# Side-chain recognition between a minibinder and a GCN5 family acetyltransferase

The target is a bacterial GCN5 family acetyltransferase.

Target sequence: MSNFPIAVDEKMVGEYPAETKSGGGYFYDDVLEYRVWCRPWLGAPDEFDGEIYYYAFSSFEAAKEFSDNTTGSEQPLVLVRQLEWIDEPTPGQFIPMKGERITEWLVEWLQGNKRSEQTISQFIEASVGA

Starting binder sequence: GKSGVKILHIQKRENEDGKTIDLTIRIPIEPGRVAVLQFKNVKLDKKEEILEKIKRKLKKFYTRKFGAEDDDMEDVYKQLEKAVQ

Modelled complex:
Amino acid sequence: MSNFPIAVDEKMVGEYPAETKSGGGYFYDDVLEYRVWCRPWLGAPDEFDGEIYYYAFSSFEAAKEFSDNTTGSEQPLVLVRQLEWIDEPTPGQFIPMKGERITEWLVEWLQGNKRSEQTISQFIEASVGA
Amino acid sequence: GKSGVKILHIQKRENEDGKTIDLTIRIPIEPGRVAVLQFKNVKLDKKEEILEKIKRKLKKFYTRKFGAEDDDMEDVYKQLEKAVQ
């Protein structure tokens, strides 16, 4: 199984907001799409007369192939949905959060960070120490 | 049949300041690949000027990517105008 899940709903690829909330939040619930940003001043194709744009993909492999074959494009990022996450307003202060938000992550952040029912409580208990 | 390559989805969102909007333009290229272009903080009192710039940028893209001719663009422009009203 790939370390990079396929988008949870392929029909929604490209339909998610371009701007998202900031913050990592430690854990994710769903992979929504992979993104390759293209900035023409960095050598990417000038598809929109100087404007920044991105391509949204359902898989990491498709995004990576595009990125590797498109001079000046960035490495893929991933859009994730979070239903429960960890807010850290100051270093070491961990606040469990519930809701729904969409954030843009480095693809490496997916590894080991898929949330399960016990994930948040186990994280909080581990962070308190003895 | 129908083709997804000519379908364009334009989303307008009014910003909390009541003076600007964000426009997001989504162009399906093929299954599992969508091009997305966004114009942020477009001032409502200048939207006609920005609209003309966006039309030129879309024409360039559609011509290069799909071989679009002038009459192909009429529906794209109408969708864009409707979205910003």
């Amino acid at each position: 199984m790939s370390n990079f899940p396929i988008a949870v709903d392929e029909k929604m690829v490209g339909e998610y907001p371009a701007e998202t909330k900031s913050g990592g939040g430690y854990f994710y619930d769903d992979v929504l799409e992979y993104r390759v940003w293209c900035r023409p001043w960095l050598g990417a194709p000038d598809e929109f007369d100087g404007e920044i744009y991105y391509y949204a993909f359902s898989s990491f492999e498709a995004a990576k192939e595009f990125s590797d074959n498109t001079t000046g494009s960035e490495q893929p990022l991933v859009l994730v949905r979070q239903l429960e996450w960890i807010d850290e307003p100051t270093p070491g202060q961990f606040i469990p959060m519930k809701g729904e938000r969409i954030t843009e992550w480095l693809v490496e952040w997916l590894q080991g960070n898929k949330r399960s029912e016990q994930t948040i409580s186990q994280f909080i208990e581990a962070s308190v120490g003895a | 049949g129908k083709s997804g390559v000519k379908i364009l989805h334009i989303q307008k969102r009014e910003n909390e300041d009541g003076k600007t909007i964000d426009l997001t333009i989504r162009i399906p290229i093929e299954p599992g690949r969508v091009a997305v272009l966004q114009f942020k903080n477009v001032k409502l009192d200048k939207k006609e000027e920005i609209l003309e710039k966006i039309k030129r940028k879309l024409k360039k893209f559609y011509t290069r990517k799909f071989g679009a001719e002038d009459d192909d663009m009429e529906d794209v422009y109408k969708q864009l105008e409707k979205a910003v009203q």

All structures and binding effects described here, however plausible, are computed predictions and not measurements.

1. I29V in the binder is expected to leave affinity for the target essentially intact. The isoleucine, on the binder's second strand, only grazes target Y55, and valine does the same. So marginal a contact appears to tolerate the loss of one carbon. The starting design remains the incumbent, the best design so far and the one to which new mutations are applied.

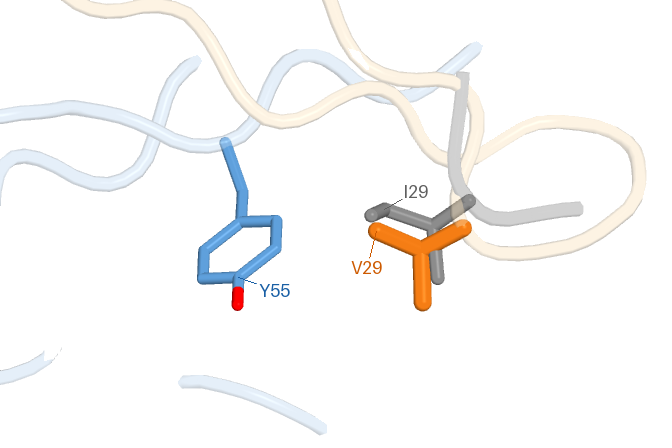
I29V beside target Y55, with the old side chain in gray, the new one in orange and target residues in blue. The close-ups each come from a single predicted structure, whose polar contacts are dashed; some don't hold up in repeat predictions, and the text doesn't count them.

2. The Q38K variant shows much poorer predicted binding. Glutamine 38, on the binder's third strand, makes glancing contact with target A18 and E19. Lysine might seem a natural partner for that glutamate, but the variant cannot be placed reliably on the target, so its contacts offer no explanation. The incumbent stands.

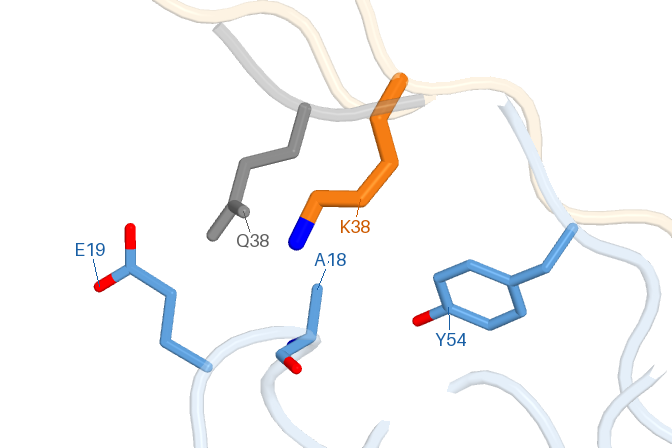
Q38K with target A18, E19 and Y54.

3. Consider Q38F, at the same position. It is predicted to help binding greatly. Where glutamine only brushed target A18 and E19, phenylalanine rests against both and reaches target W37, while binder V34 gains contact with target V13. The likely reason is that a broad, nonpolar ring covers this patch better than a flexible polar chain can. This design becomes the incumbent, and Q38F is carried forward.

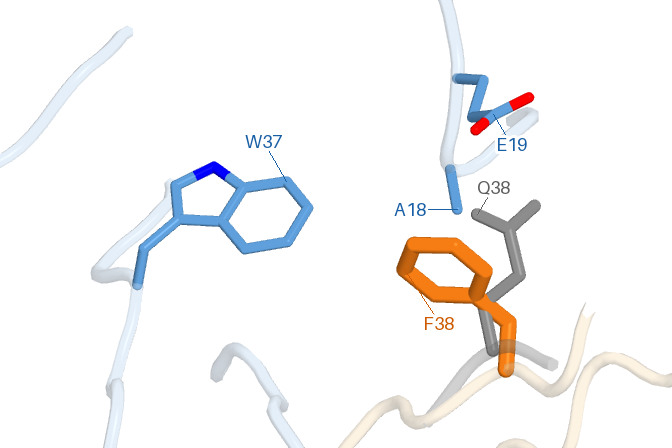
Q38F with target A18, E19 and W37.

4. When F39A is introduced, the modelled complex is much weaker. The phenylalanine, on the binder's third strand, lies against target E51, whereas alanine makes no lasting contact. The loss spreads to the binder's helix: K57 and K60 give up hydrogen bonds to the backbone of target D49 and D46, respectively, and K60 no longer leans on D49. The ring may therefore help to seat this target loop against the helix. F39 is retained.

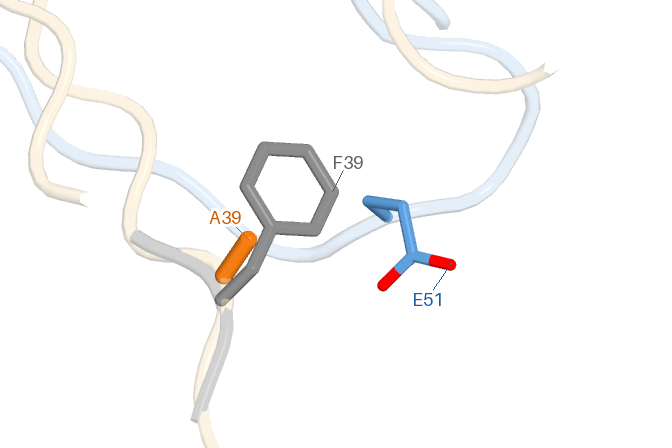
F39A with target E51.

5. After G32P, the binder is predicted to hold the target far more loosely than the incumbent does. Glycine 32, in the loop before the binder's third strand, forms a backbone hydrogen bond with the backbone of target S58. No dependable arrangement emerges for the variant. Proline lacks an amide hydrogen and restricts the chain's angles, so it plausibly disrupts a turn that glycine allows. The mutation is dropped.

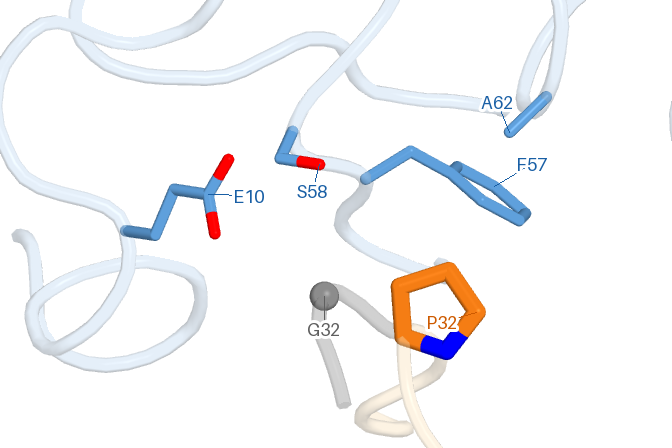
G32P with target E10, F57, S58 and A62.

6. Introduced into the binder, R26Y severely compromises predicted affinity. From the second strand, arginine lies along target E15 and hydrogen-bonds to the backbone of target G14 and Y16. Tyrosine merely skims target P17 and A18. Binder V34 and F38 also lose touch with target V13 and W37, respectively, and binder K60 trades its backbone bond to target D46 for a salt bridge with D49. Arginine's fan of hydrogen-bond donors seems to suit this stretch of backbone as a ring cannot, and R26 stays.

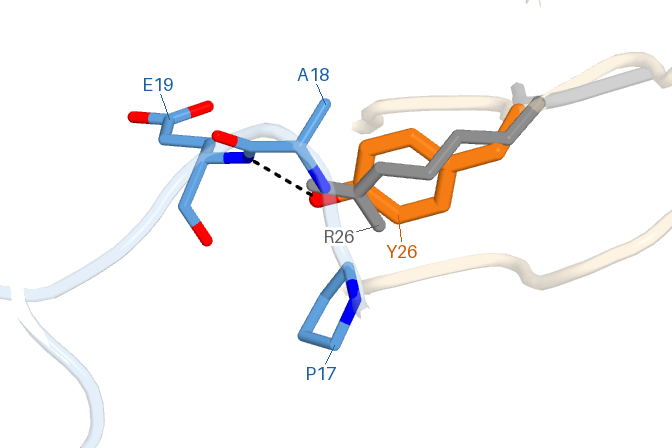
R26Y with target P17, A18 and E19, the old binder superimposed on the new pose.

7. K57Y and F61T together are expected to lower affinity sharply. Both positions lie on the binder's helix, facing an acidic target loop. K57 contacts target F48, D49 and E51, with a hydrogen bond to the D49 backbone and a salt bridge to E51, while F61 covers target E47 and F48. The variant's binding geometry is uncertain. It lacks both a complementary charge and a large nonpolar surface, and their effects cannot be separated here. Neither mutation is kept.

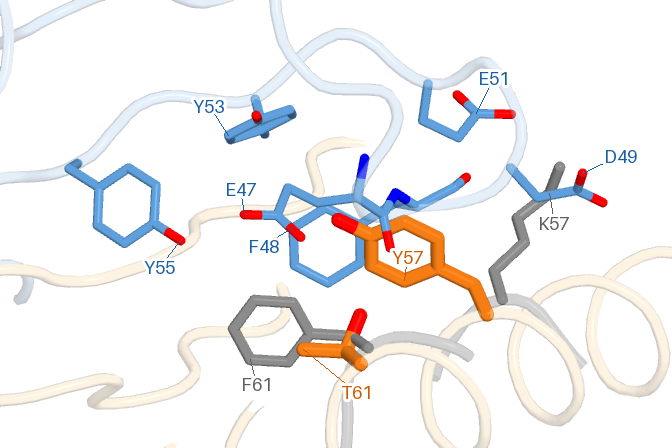
K57Y and F61T near target E47, F48, D49 and E51, the variant superimposed on the earlier design's pose.

8. The variant carrying I27V and R33D shows much poorer computed binding. In the incumbent, I27 on the second strand meets target F48, and R33 on the third lies against target Y55 and F57. The variant has no trustworthy placement. Valine may fall short of F48, and a short, negative aspartate is probably a poor cover for aromatic rings on an acidic target, but neither mutation can be singled out. Both are discarded.

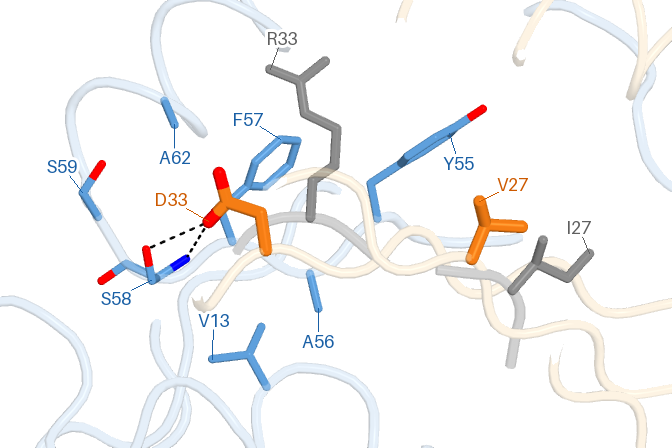
R33D and I27V, with target residues including Y55, A56, F57 and S58.

9. Consider next G32L. It is predicted to hurt binding badly. The variant settles into no reliable complex, so the fate of the backbone bond between this binder loop and target S58 is unknown. Unlike proline, leucine keeps its amide hydrogen, which suggests that the position depends on glycine's small size or conformational freedom. The incumbent is unchanged.

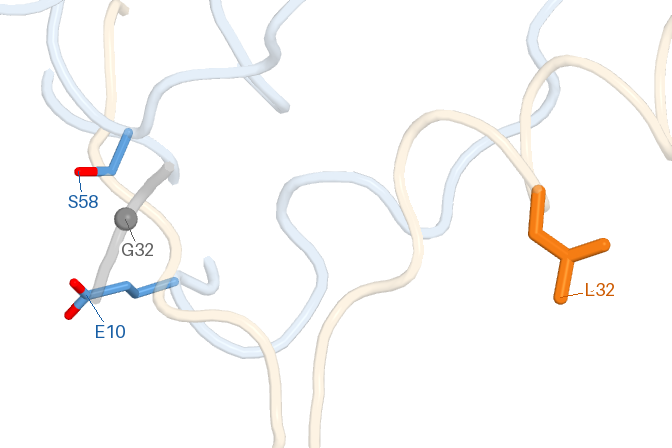
G32L with target E10 and S58, the variant superimposed on the earlier design's pose.

10. When F61M is introduced, the predicted complex is much weaker. The ring on the binder's helix normally sits against target E47 and F48, and what methionine does there cannot be modelled with confidence. Since methionine is also hydrophobic, the result suggests that a flat, rigid aromatic surface matters beyond nonpolar character alone. F61 is retained.

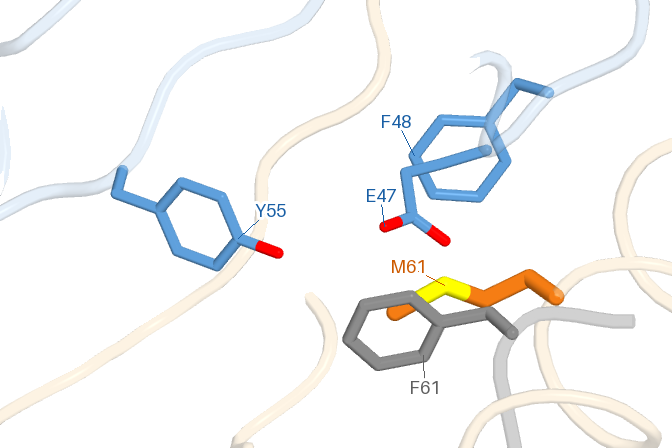
F61M with target E47, F48 and Y55.

11. After F61M and K65R, the binder is expected to grip the target far more loosely than the incumbent does. Binder K65, a helical turn beyond F61, has only slight contact with target E47 and Y55. Arginine preserves its charge, but the ring facing target E47 and F48 is again missing and the complex is again ill defined. F61M alone is enough for a large loss, and K65R does not rescue it. The incumbent stands.

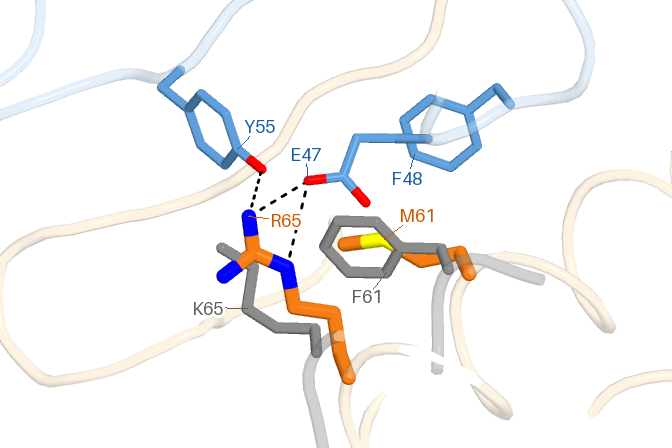
F61M and K65R with target E47, F48 and Y55.

12. Introduced into the binder, R33M improves predicted affinity. Methionine keeps the contacts that arginine made from the third strand to target Y55 and F57, and adds target F66. A long, uncharged side chain probably suits this aromatic cluster because it can cover the rings without drawing a charge out of water. The gain comes despite the loss of a salt bridge between binder R64 and target E47. The new incumbent carries Q38F and R33M.

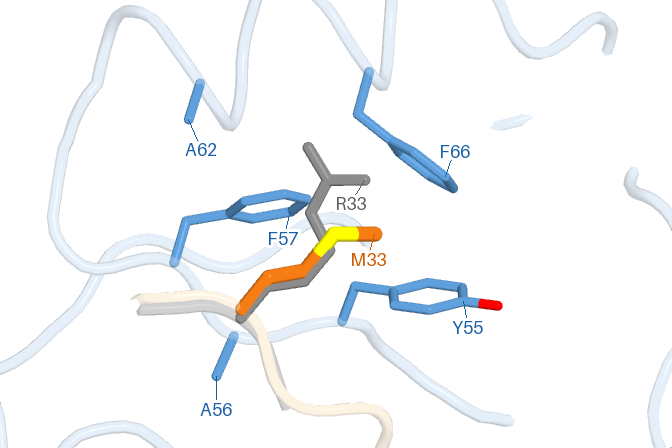
R33M with target residues including Y55, F57 and F66.

13. G32Q in the binder is expected to lower affinity greatly. The loop's backbone hydrogen bond to target S58 disappears, and glutamine makes only fleeting contact with target A56, F57 and S58. A polar side chain thus fails much as proline and leucine do, consistent with a turn that needs glycine. The mutation is not kept.

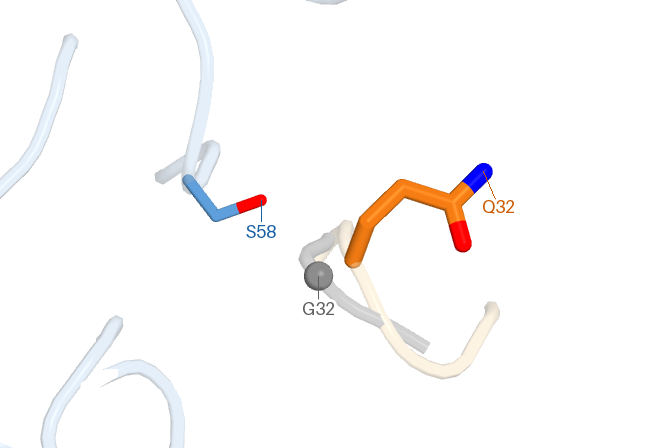
G32Q with target S58.

14. The R26W variant shows far poorer predicted binding. In the incumbent, this second-strand arginine rests on target E15 and hydrogen-bonds to the backbone of target G14, E15 and Y16. With tryptophan, no credible binding mode is found. As with tyrosine, aromatic bulk seems unable to replace arginine's reach, charge and hydrogen bonding, so R26 remains.

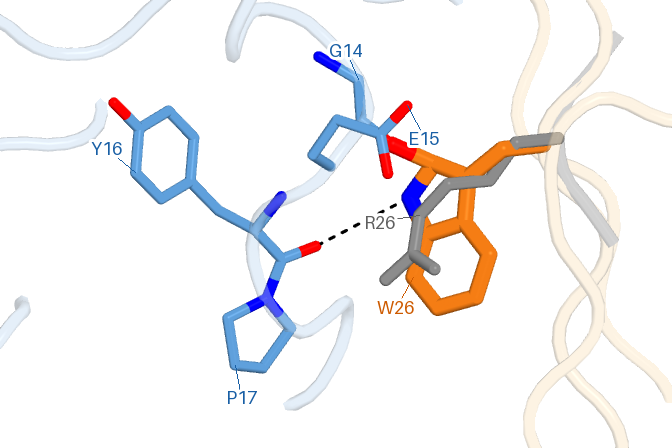
R26W with target G14, E15, Y16 and P17.

15. Take G32Q together with V34A. The pair is predicted to hurt binding severely. This time the binder loop keeps its backbone bond to target S58, and glutamine lies against target E10 and S58, hydrogen-bonding to E10. On the third strand, alanine preserves the backbone bond to target A56 but loses valine's contacts with target V13 and G14. Binder I29 also parts from target Y55. G32Q is already very costly alone, so V34A cannot be assigned the blame, and keeping the S58 bond is evidently not sufficient. The incumbent stands.

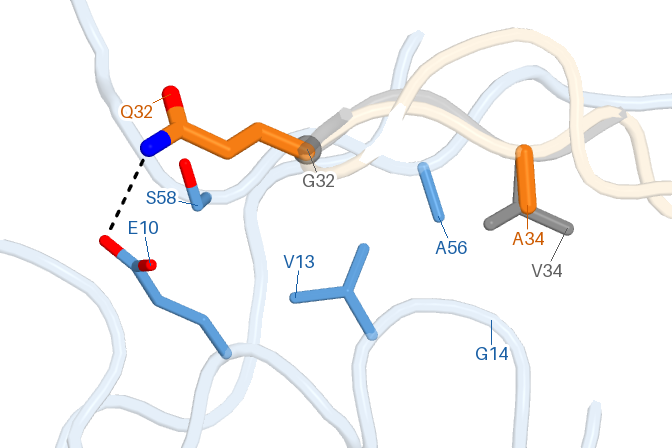
G32Q and V34A with target E10, V13, G14, A56 and S58.

16. When V34A and A35V are introduced, the modelled complex is tighter. These neighbours point to opposite faces of the binder's third strand. A34 again gives up target V13 and G14 while keeping its backbone bond to target A56. V35 spans target F48, Y53 and Y55, where alanine reached only Y55. Elsewhere, binder H9 and V36 gain contact with target E15 and G14, respectively, and binder R64 regains its salt bridge with target E47. Binder I29, M33 and L37 lose their respective contacts with target Y55, F66 and E51. Better filling of the aromatic patch by V35 is a plausible cause, although neither mutation is tested alone. Both join Q38F and R33M in the new incumbent.

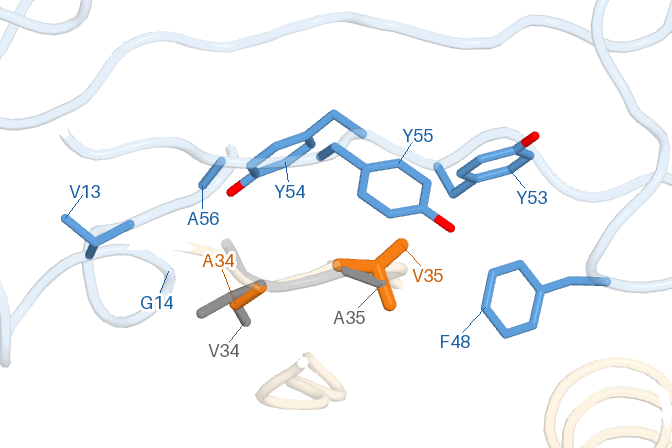
V34A and A35V with target residues including V13, G14, F48, Y53 and Y55.

17. After Q11E and L37V, the binder is predicted to hold the target about as tightly as the incumbent does. Position 11, on the binder's first strand, has no persistent target contact as either residue. On the third strand, V37 keeps leucine's contact with target F48 and adds target Y53. Among other shifts, binder R13 gains a salt bridge with target E19 and binder D22 no longer sits near that like charge, but binder R26 loses its bond to the backbone of target E15. Gains and losses appear to cancel, and neither mutation is adopted.

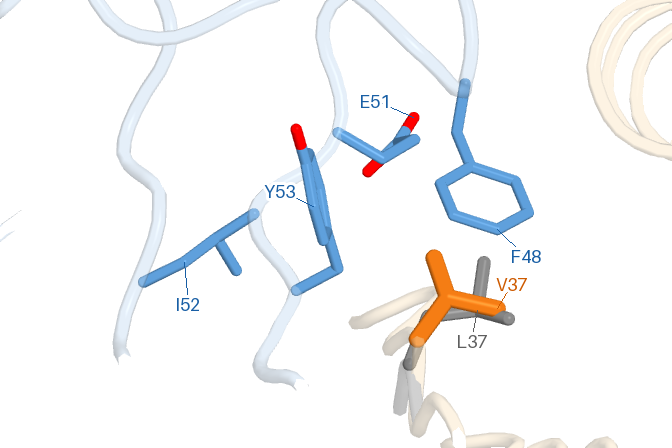
L37V with target F48, E51, I52 and Y53.

18. Introduced into the binder, V36Y heavily compromises predicted affinity. Valine 36 sits in the middle of the third strand, fitting against target G14 and Y54 and pairing its backbone with that of Y54. The tyrosine variant cannot be positioned with any certainty. Its much larger ring may find no room and prise the paired strands apart. V36 is retained.

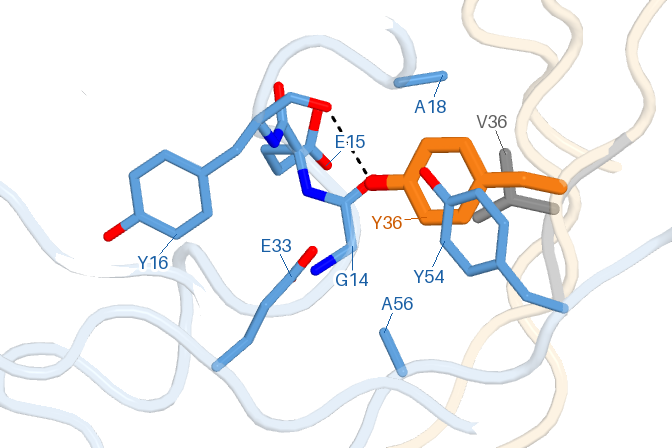
V36Y with target residues including G14, E15, Y16 and Y54.

19. L37V alone in the binder is expected to leave affinity essentially intact. The third-strand valine again touches target F48 and Y53, where leucine met only F48. Binder F38 gains target I52 and Y54, binder K57 gains target D49, and binder D22 is no longer close to target E19. Against this, binder R26 loses its bond to the target E15 backbone, and binder K40 no longer rests on target E19. The added contacts bring no net benefit, and the similar outcome with Q11E suggests that mutation matters little. The incumbent stands.

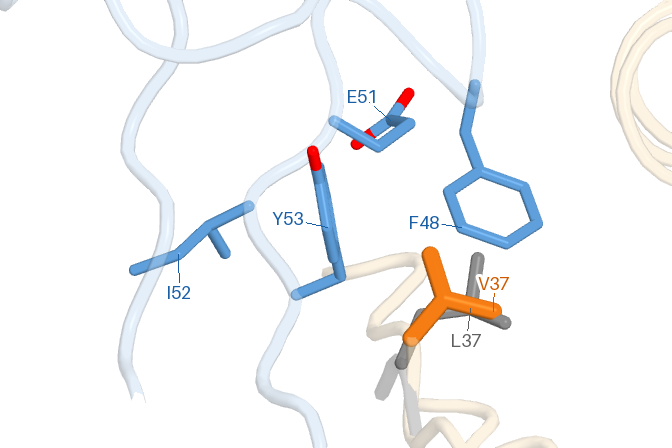
L37V as a single mutation, with target F48, E51, I52 and Y53.

The best design overall is design 16, which carries R33M, V34A, A35V and Q38F. It is predicted to bind far better than the starting design, and its interface is modelled with confidence.

Final binder sequence: GKSGVKILHIQKRENEDGKTIDLTIRIPIEPGMAVVLFFKNVKLDKKEEILEKIKRKLKKFYTRKFGAEDDDMEDVYKQLEKAVQ

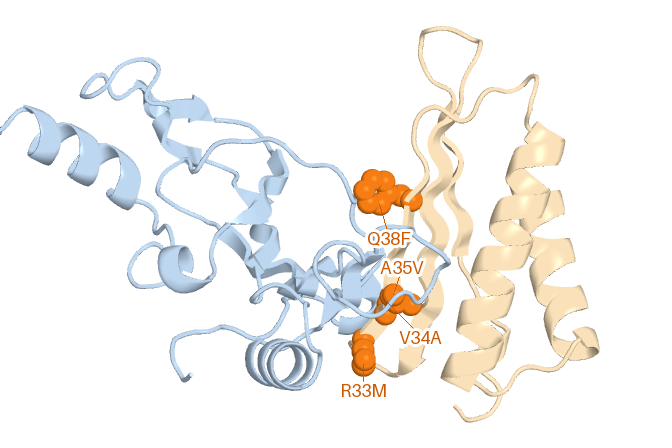
The whole final complex, with the target in pale blue, the binder in pale orange and the side chains that differ from the start as orange spheres.

For this target, the predictions favor a binder whose third strand and preceding loop pair with the target's backbone, joining binder G32, A34 and V36 to target S58, A56 and Y54. Along that strand they favor nonpolar side chains matched to the local space: methionine at 33 against target Y55 and F57, valine at 35 (in combination with alanine at 34) against target F48, Y53 and Y55, and a compact valine at 36. Phenylalanine suits both position 38, by target A18 and W37, and position 39, by target E51.

Around this core, the predictions favor positive side chains facing the target's acidic loops. Binder R26 bonds to the target backbone from G14 to Y16, and binder K40 pairs with target E19. On the binder's helix, K57, K60 and R64 meet target E51, D46 and E47, while the ring of F61 covers target E47 and F48.

Binder positions 11, 29 and 37 accept the modest changes tried, without predicted gain. The changes to avoid, on these predictions, are replacing glycine 32, putting large aromatics at 26 or 36, placing lysine at 38, and removing the ring at 39 or 61, along with the pairings of I27V with R33D and K57Y with F61T.